Client: The target is the sulfur reduction protein DsrE from an endosymbiont of Galathealinum brachiosum: MVLGLLLITNGYKEDVIGLIKAGLNKGHTVNVFMMDEGVFYCQDKDIVALNDSDKISMSLCDRSCHLRGITAEMIPQSITEGSQLQNAMMHNAADRIINI

The starting antibody Fv, numbered sequentially along each chain, is: VH: QVQLQQSDAELVKPGASVKISCKASGYNFTNLTIHWAKQKPEQGLEWIGYIFPKNGKIKYNEKFKGKATLTADKSSSTAYMQLNSLTSEDSAVYFCKRHKGNHWGQGTTLTVSS VL: DIQMTQSPASLSVSVGETVTITCRASENIGYFLAWYQQKQGKSPQLLVYAADNLMDGVPSRFSGSGSGTQYSLKINSLQSEDFGSYYCQHHDFFTSTFGGGTRLEIK

Predicted complex (target, then binder):
Amino acid sequence: MVLGLLLITNGYKEDVIGLIKAGLNKGHTVNVFMMDEGVFYCQDKDIVALNDSDKISMSLCDRSCHLRGITAEMIPQSITEGSQLQNAMMHNAADRIINI
Amino acid sequence: QVQLQQSDAELVKPGASVKISCKASGYNFTNLTIHWAKQKPEQGLEWIGYIFPKNGKIKYNEKFKGKATLTADKSSSTAYMQLNSLTSEDSAVYFCKRHKGNHWGQGTTLTVSS
Amino acid sequence: DIQMTQSPASLSVSVGETVTITCRASENIGYFLAWYQQKQGKSPQLLVYAADNLMDGVPSRFSGSGSGTQYSLKINSLQSEDFGSYYCQHHDFFTSTFGGGTRLEIK
């Protein structure tokens, strides 16, 4: 199964970690896209550490980062800098989408 | 299928330089960092550094600054590590590894002998 | 620099026993902890990433645990193919440090 996580808000760190780990433990592919306030998760080392398997991908909205003062140097190299195109690609590939 | 193919074993004299290659296939080479590690016989692993092929960003373990030089060629999907001013302490197996998942090169044995 | 202290350095055990290998980080590294298995003459193989996430194809008798500065790899009901060397690794995309390793030998 391909699970998409659309992270729009900040402040739900434990729920985000729990959903990612649950998906990976069930053998699912997990695609994460961060936008709006959700881009701040790219600075959370516990969330970023989960991006270390072929079964997970993390990407974010470049514009959301720009508007919030997150520079390219502040983004871990393993997170894809993207746009709403990456979000649309996640929706098209996912069997199920969860918004947080 | 992701694969990292390293260059063949090298036998070199002290004071020389060597360049070890790591050719990547099965994924977009520019998207993920390539790390390098050293392992002396019957000893543990030491991290040397990484290169991010997308933009050429490099980070070295301080112990290896001046000893190792990391480069990447996007057109051939190949990462390189050059080792300079070789001594017997540089004799080891050297591995490349891609970030994310379990993708290691097979190792390149370097022997520095007079 | 973050330092990883791995123990024990070696361990002699029998098939069927349960083994725990530990790593201590010099500072809080969160989930930036991986475990590798290495057979003699081979590349290391990733067993566990993000402290407790098992790689696909790794038997369920392996488990990782811990957070902060204390981490463990547990092997329940050891099999003959589990003998070899084990390493913990901290990595945060900017730096990396391996533990000293644990040689797991048949008794």
């Amino acid at each position: 199964m391909v699970l998409g996580l659309l992270l729009i808000t900040n402040g739900y760190k434990e729920d985000v970690i729990g959903l990612i780990k649950a998906g990976l433990n069930k053998g699912h592919t997990v695609n994460v896209f961060m936008m709006d306030e959700g881009v701040f998760y790219c600075q959370d080392k516990d969330i970023v550490a989960l991006n270390d398997s072929d079964k997970i991908s993390m990407s974010l909205c470049d514009r959301s980062c720009h508007l919030r003062g997150i520079t390219a140097e502040m983004i871990p190299q393993s997170i894809t800098e993207g746009s709403q195109l990456q979000n649309a690609m996640m929706h098209n590939a996912a069997d199920r989408i969860i918004n947080i | 299928q992701v694969q990292l193919q390293q260059s063949d074993a090298e036998l070199v004299k002290p004071g020389a330089s060597v360049k070890i290659s790591c050719k990547a296939s099965g994924y977009n080479f520019t998207n993920l960092t390539i790390h390098w590690a050293k392992q002396k016989p019957e000893q543990g692993l030491e991290w040397i550094g990484y290169i991010f092929p997308k933009n050429g960003k490099i980070k070295y373990n301080e112990k290896f600054k001046g000893k190792a030089t990391l480069t990447a060629d996007k057109s051939s999907s190949t990462a390189y590590m050059q080792l300079n001013s070789l001594t017997s302490e540089d004799s080891a197996v050297y591995f490349c590894k891609r970030h994310k998942g379990n993708h290691w090169g097979q190792g390149t044995t370097l022997t520095v002998s007079s | 620099d973050i330092q990883m202290t791995q123990s024990p350095a070696s361990l002699s055990v029998s098939v069927g026993e349960t083994v725990t290998i530990t790593c201590r980080a010099s500072e809080n590294i969160g989930y930036f902890l991986a475990w590798y298995q290495q057979k003699q003459g081979k590349s290391p193989q990733l067993l566990v990433y993000a402290a407790d996430n098992l790689m696909d194809g790794v038997p369920s008798r392996f488990s990782g645990s811990g957070s902060g500065t204390q981490y463990s790899l547990k092997i329940n009901s050891l099999q003959s193919e589990d003998f070899g060397s084990y390493y913990c690794q901290h990595h945060d995309f900017f730096t990396s440090t391996f533990g000293g390793g644990t040689r797991l030998e048949i008794k």

Consultant: All structures and binding effects here are computed estimates, untested by experiment.

Client: What does heavy Y50R + light Y31H do?

Consultant: It is computed to be strongly unfavorable. Originally, heavy Tyr50 hydrogen-bonds to target Gln77, while light Tyr31 rests on target Ile17 and Asp46. The variant has no reliable placement, so its contacts are unknown. The starting design remains the template, our running best.

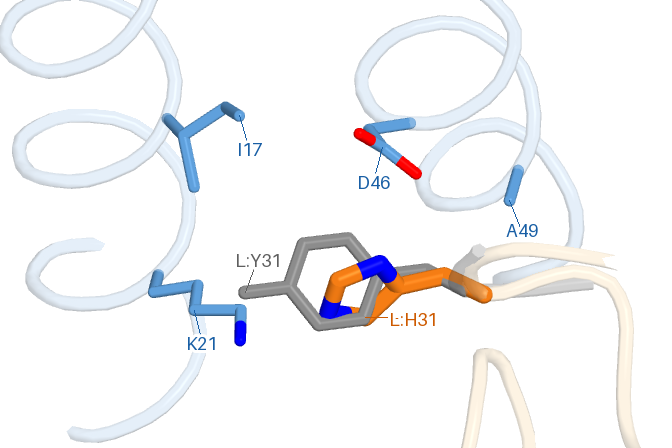
Light Y31H near target Ile17 and Asp46, with the old side chain gray, the new orange and target residues blue. Dashes in these pictures mark polar contacts in a single prediction; the text follows the consensus of the predictions, so the two can differ.

Client: And light Y31W + F32I + D56I?

Consultant: This is also computed to be very unfavorable, with no dependable pose. Isoleucine cannot keep light Asp56's salt bridge to target Lys55, and both rings beside target Lys45 and Asp46 change. Any of these could matter.

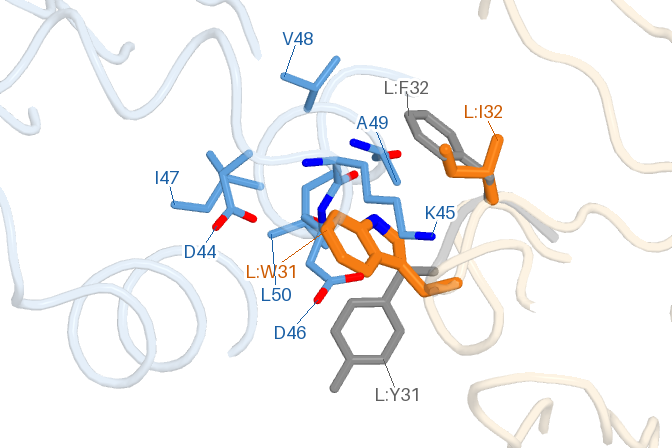
Light F32I + Y31W overlaid on the template's pose, near target Lys45, Asp46 and Val48.

Client: What about heavy F52R + heavy H103Y + light F32D?

Consultant: The computed effect is strongly unfavorable, and the binding position is uncertain. Charges replace heavy Phe52, which lay against target Gln77, and light Phe32, which covered target Lys45, Val48 and Ala49. Aspartate plausibly suits that largely nonpolar patch poorly.

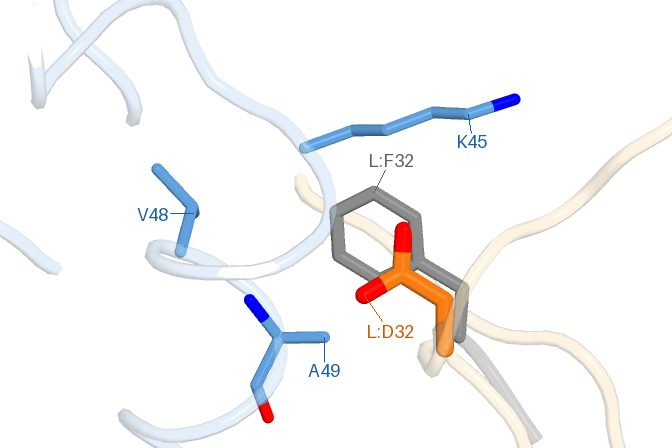
Light F32D overlaid on the template's pose, near target Lys45, Val48 and Ala49.

Client: Heavy K100Q + light N28G + light F32W?

Consultant: Together they are computed to be highly unfavorable, again without a trustworthy pose. Heavy Lys100 hydrogen-bonded to target Asn51 and the Ile56 backbone. Glutamine is shorter and uncharged, while tryptophan may crowd light position 32.

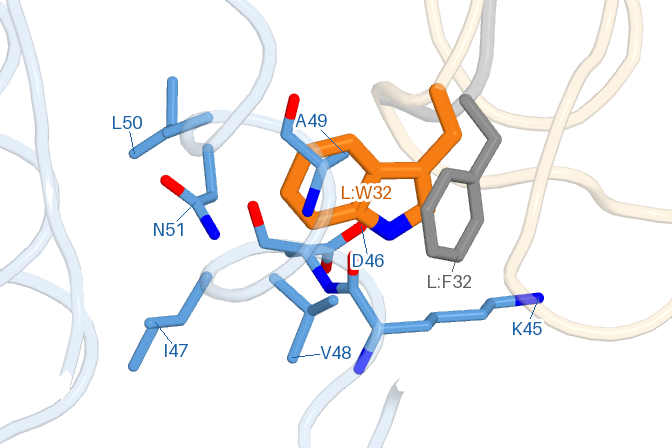
Light F32W overlaid on the template's pose, near target Lys45, Val48 and Ala49.

Client: How does light F32K + N53D fare?

Consultant: It is computed to be strongly unfavorable, with no settled placement. Light Asn53 only grazed target Lys21, Asn25 and Leu50, so losing light Phe32's packing is the likelier cause, though neither edit is isolated.

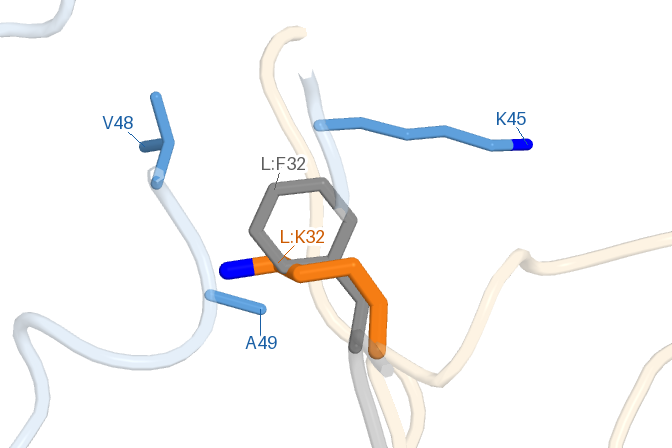
Light F32K overlaid on the template's pose, near target Lys45, Val48 and Ala49.

Client: And heavy H99R + light N53Q?

Consultant: This pair is computed to be favorable and becomes the template. Both old residues hardly reached the target. Now heavy Arg99 forms a salt bridge with target Asp52, and light Gln53 packs against target Leu50. Their longer side chains may outweigh the hydrogen bonds lost from the light Asn28 and Tyr31 backbones.

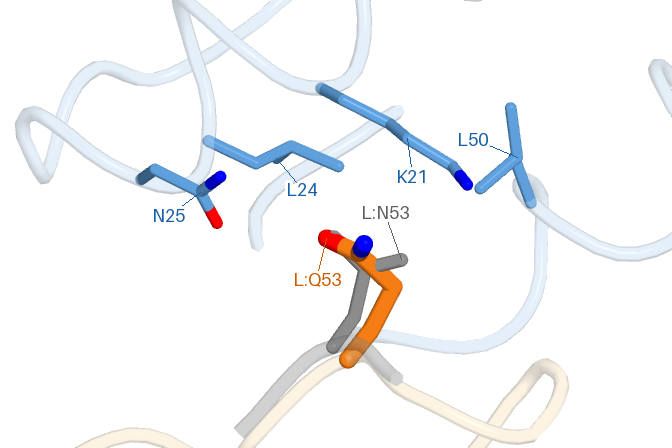
Light N53Q near target Lys21, Leu24, Asn25 and Leu50.

Client: What of heavy N31F + G101T?

Consultant: That is computed to be unfavorable. Heavy Asn31 brushed target Gln77, and phenylalanine finds no steady partner. Heavy Thr101 hydrogen-bonds to target Asp54 but gives up glycine's backbone bond to target Asp52, perhaps a poor exchange.

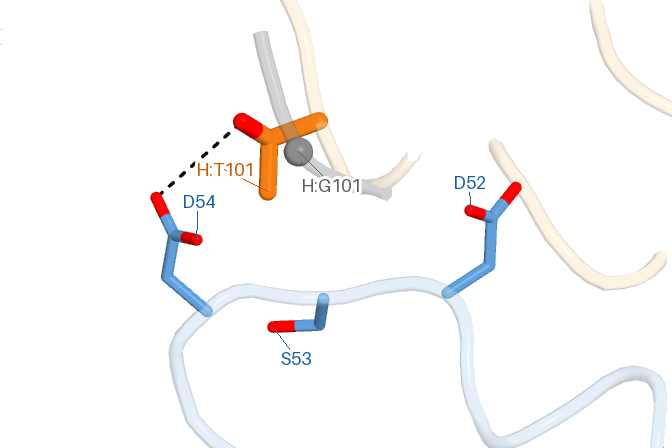
Heavy G101T near target Asp52, Ser53 and Asp54.

Client: Light Y31V + F32Y?

Consultant: The pair is computed to be about neutral, so the template stays. Light Val31 loses most of tyrosine's contact with target Asp46. Light Tyr32 keeps the ring's packing and adds a hydrogen bond to the target Lys45 backbone. The effects may cancel.

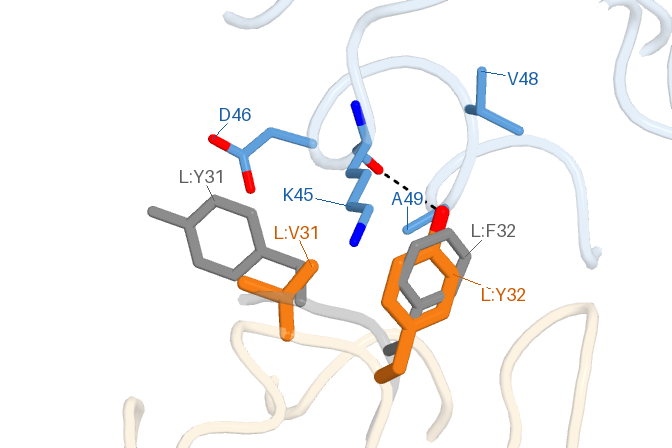
Light F32Y + Y31V near target Lys45, Asp46, Val48 and Ala49.

Client: What happens with light G30S + F32Y + H91R?

Consultant: The computed result is unfavorable. Light Ser30 gains a hydrogen bond to target Asp46, Tyr32 bonds to the target Lys45 backbone, and Arg91 replaces histidine's hydrogen bond to target Asp52 with a salt bridge. Some contacts disappear elsewhere, including heavy His103's packing on target Asp54, but they offer no clear explanation.

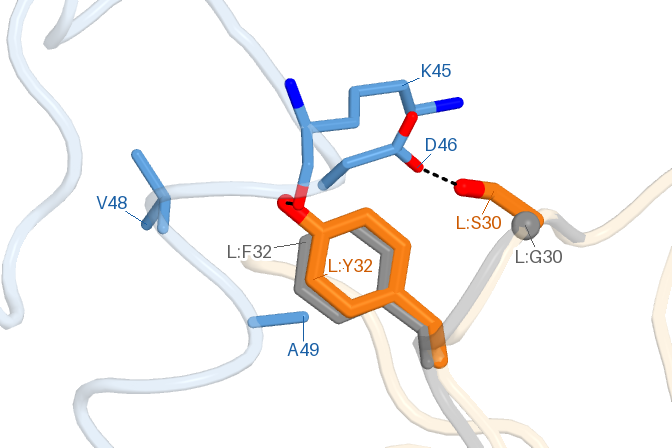
Light F32Y + G30S near target Lys45, Asp46, Val48 and Ala49.

Client: Heavy G101L + light I29L + light F93I?

Consultant: These are computed to be unfavorable. Heavy Leu101 keeps the backbone bond to target Asp52, and light Leu29 merely skims target Lys45. Light Ile93 retains target Val48 and Pro76 but loses phenylalanine's reach to Gln77 and Ser78, a possible cost.

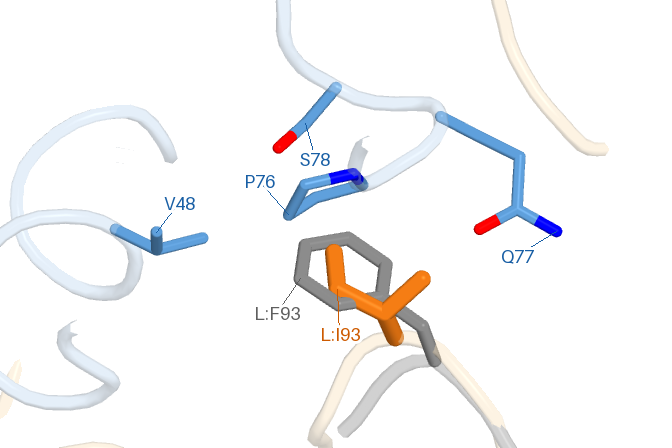
Light F93I near target Val48, Pro76, Gln77 and Ser78.

Client: And heavy T33S + light I29P?

Consultant: They are computed to make little difference and are not kept. Heavy Ser33 loses most of threonine's packing on target Gln77, but heavy Tyr50 now packs there, perhaps compensating. Light position 29 remains peripheral.

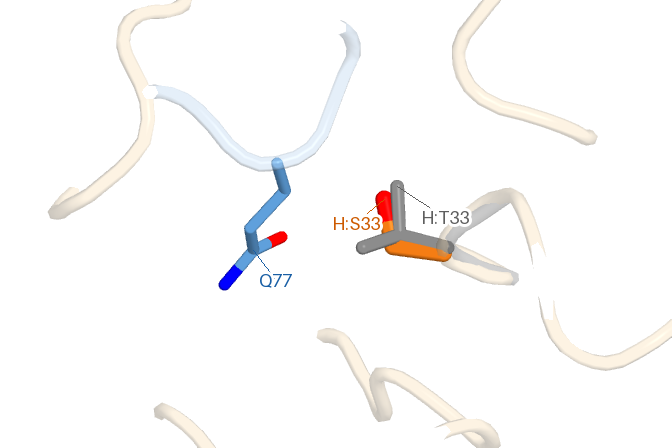
Heavy T33S near target Gln77.

Client: How about heavy G101V + light Y49R + light F93I?

Consultant: This step is computed to be very unfavorable. Light Tyr49, a framework residue, lay across target Leu50, Asp52 and Ser53. Its replacement forms a salt bridge with target Asp52 while heavy Arg99 loses its own, suggesting competition. Heavy Val101 adds packing on target Ser53, but light Ile93 loses target Val48 and Ser78.

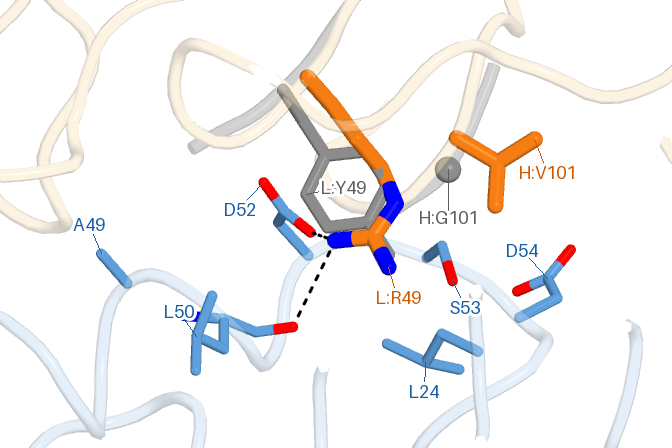
Light Y49R + heavy G101V near target Leu50, Asp52, Ser53 and Asp54.

Client: Heavy K57N + light F32Y + light H91R?

Consultant: The combination is computed to be favorable and becomes the template. Light Arg91 forms a salt bridge with target Asp52, light Tyr32 covers target Lys45, Val48 and Ala49, and light Asp92 now pairs with target Lys45. Heavy Asn57 just grazes target Gln77, where lysine had no steady contact. The same light edits were unfavorable alongside light G30S, so their value seems to depend on context.

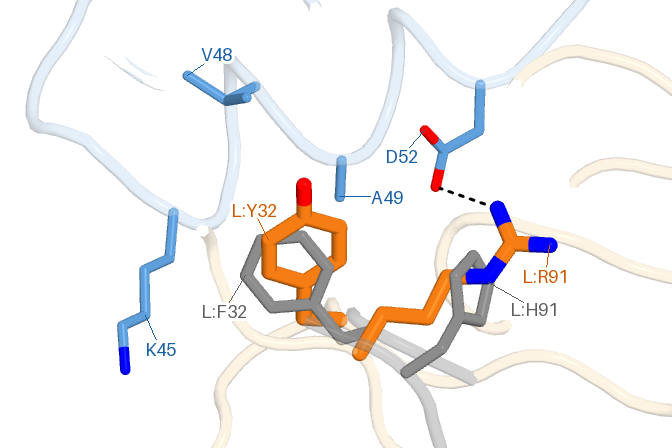
Light F32Y + H91R near target Lys45, Val48, Ala49 and Asp52.

Client: What does heavy K100L + H103K do?

Consultant: It is computed to be strongly unfavorable. Heavy Leu100 still packs on target Asp52 but lacks the amino group that bonded to target Asn51 and Ile56. Heavy Lys103 loses histidine's hydrogen bond to target Asp54, so opposite charge alone does not secure a contact.

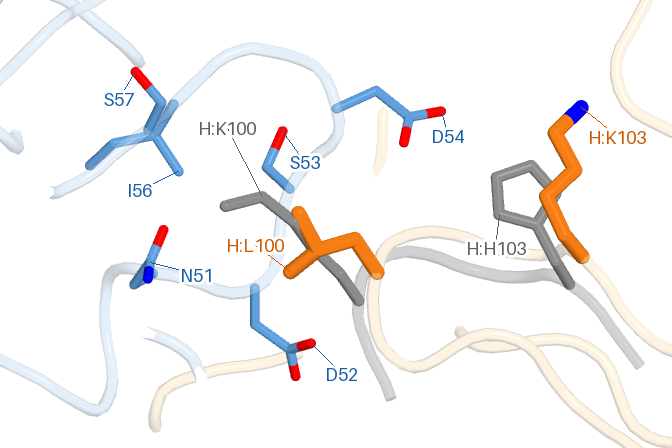
Heavy K100L + H103K near target Asn51, Asp52, Asp54 and Ile56.

Client: And heavy F52D + heavy H103Y + light F93D?

Consultant: The computed effect is unfavorable. Both heavy replacements keep their partners, target Gln77 and Asp54. Light Asp93 gains hydrogen bonds to target Gln77 and Ser78 but abandons Gln43, Lys45 and Val48. Light Asp92's salt bridge and heavy Tyr50's hold on target Gln77 also go, and these losses probably outweigh the gains.

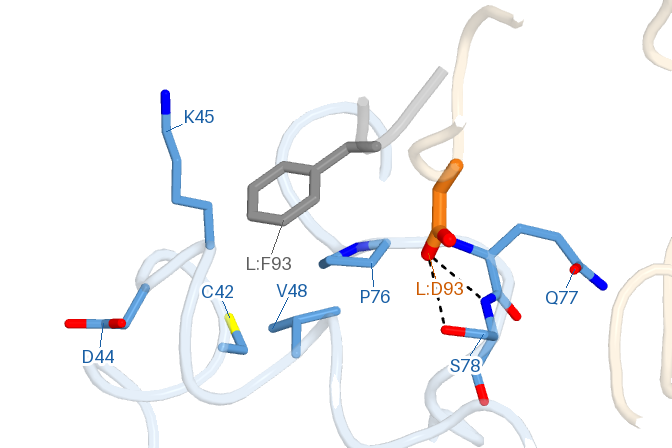
Light F93D near target Lys45, Val48, Pro76, Gln77 and Ser78.

Client: Heavy F52Y + heavy R98K + light F93Y?

Consultant: They are computed to be highly unfavorable. Heavy Lys98 keeps the salt bridge to target Asp54, and heavy Tyr52 adds a bond to the target Gln77 backbone. Light Tyr93 loses target Gln43 and Lys45, while light Asp92 and Phe94 lose target Lys45 and Pro76 respectively. That loop may shift, though the contacts only partly explain so large a drop.

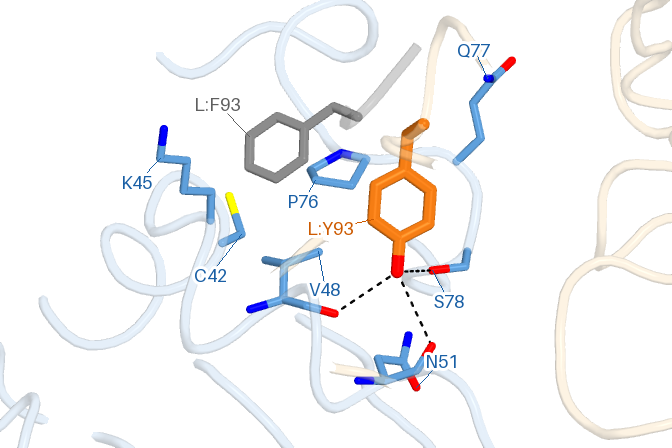
Light F93Y near target Lys45, Val48, Pro76 and Gln77.

Client: What about heavy N31K + heavy T33F + light Y31I?

Consultant: This is computed to be strongly unfavorable. Heavy Phe33 still packs on target Gln77, light Ile31 keeps its contacts with target Asp46, and heavy Lys31 has no steady partner. Heavy Tyr50 loses its hydrogen bond to target Gln77, possibly through crowding by the new ring, but the size of the penalty is unexplained.

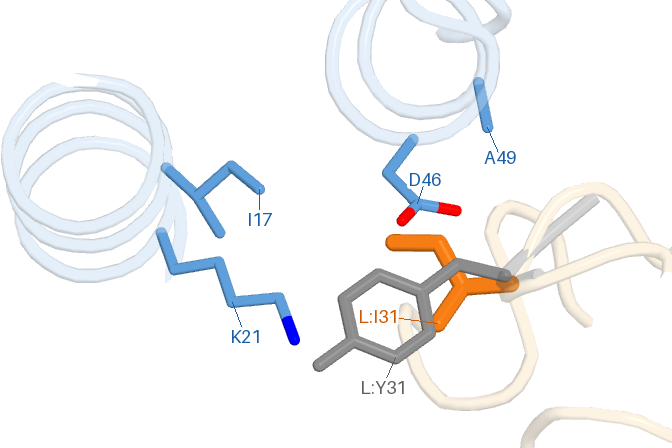
Light Y31I near target Ile17, Lys21, Asp46 and Ala49.

Client: And light Y32I + Y49H + F93Y?

Consultant: These are computed to be unfavorable. Light Ile32 loses target Val48 and Ala49, while light His49 preserves tyrosine's packing. Light Tyr93 leaves target Val48 to hydrogen-bond with Ile75 and Gln77. Uncovering target Val48 may be costly, as may losing light Asp56's salt bridge to target Lys55.

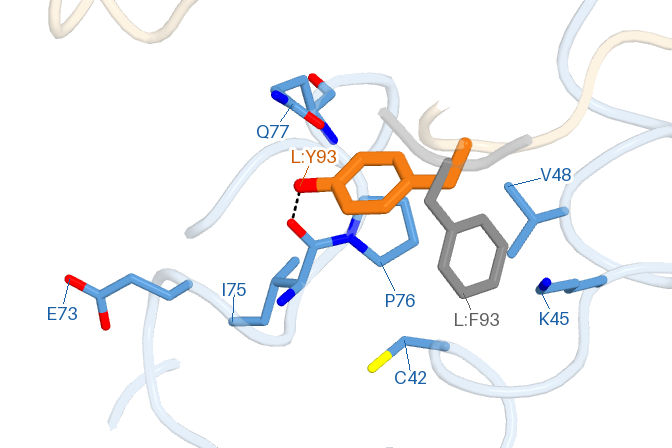
Light F93Y near target Val48, Ile75, Pro76 and Gln77.

Client: Which design comes out best overall?

Consultant: The one carrying heavy K57N + H99R and light F32Y + N53Q + H91R. It is computed to be far more favorable than the start, with a confidently modeled interface: VH: QVQLQQSDAELVKPGASVKISCKASGYNFTNLTIHWAKQKPEQGLEWIGYIFPKNGNIKYNEKFKGKATLTADKSSSTAYMQLNSLTSEDSAVYFCKRRKGNHWGQGTTLTVSS VL: DIQMTQSPASLSVSVGETVTITCRASENIGYYLAWYQQKQGKSPQLLVYAADQLMDGVPSRFSGSGSGTQYSLKINSLQSEDFGSYYCQHRDFFTSTFGGGTRLEIK

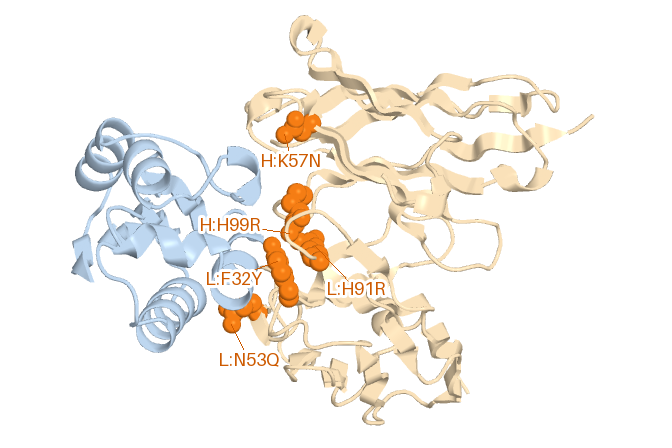
The final complex, with the target pale blue, the binder pale orange and changed side chains as orange spheres.

Client: What does this target want from a binder?

Consultant: The predictions favor positive and hydrogen-bonding side chains around its acidic loop. Heavy Arg99 and light Arg91 pair with target Asp52, heavy Arg98 and His103 hold target Asp54, and heavy Lys100 bonds to target Asn51 and Ile56. Around these, light Asp52, Asp56 and Asp92 meet target Lys21, Lys55 and Lys45 respectively.

They also favor aromatic cover: tyrosine or phenylalanine at light 32 over target Lys45, Val48 and Ala49, light Phe93 across target Val48 and Pro76, and heavy Tyr50 and Phe52 at target Gln77. Light Tyr49 and Gln53 cover target Leu50.

They disfavor charged, aliphatic or oversized residues at light 32, replacing light Phe93 or heavy Lys100, enlarging heavy Gly101, and crowding target Asp52 with another arginine at light 49. Since every edit came with others, these preferences are inferences from combinations.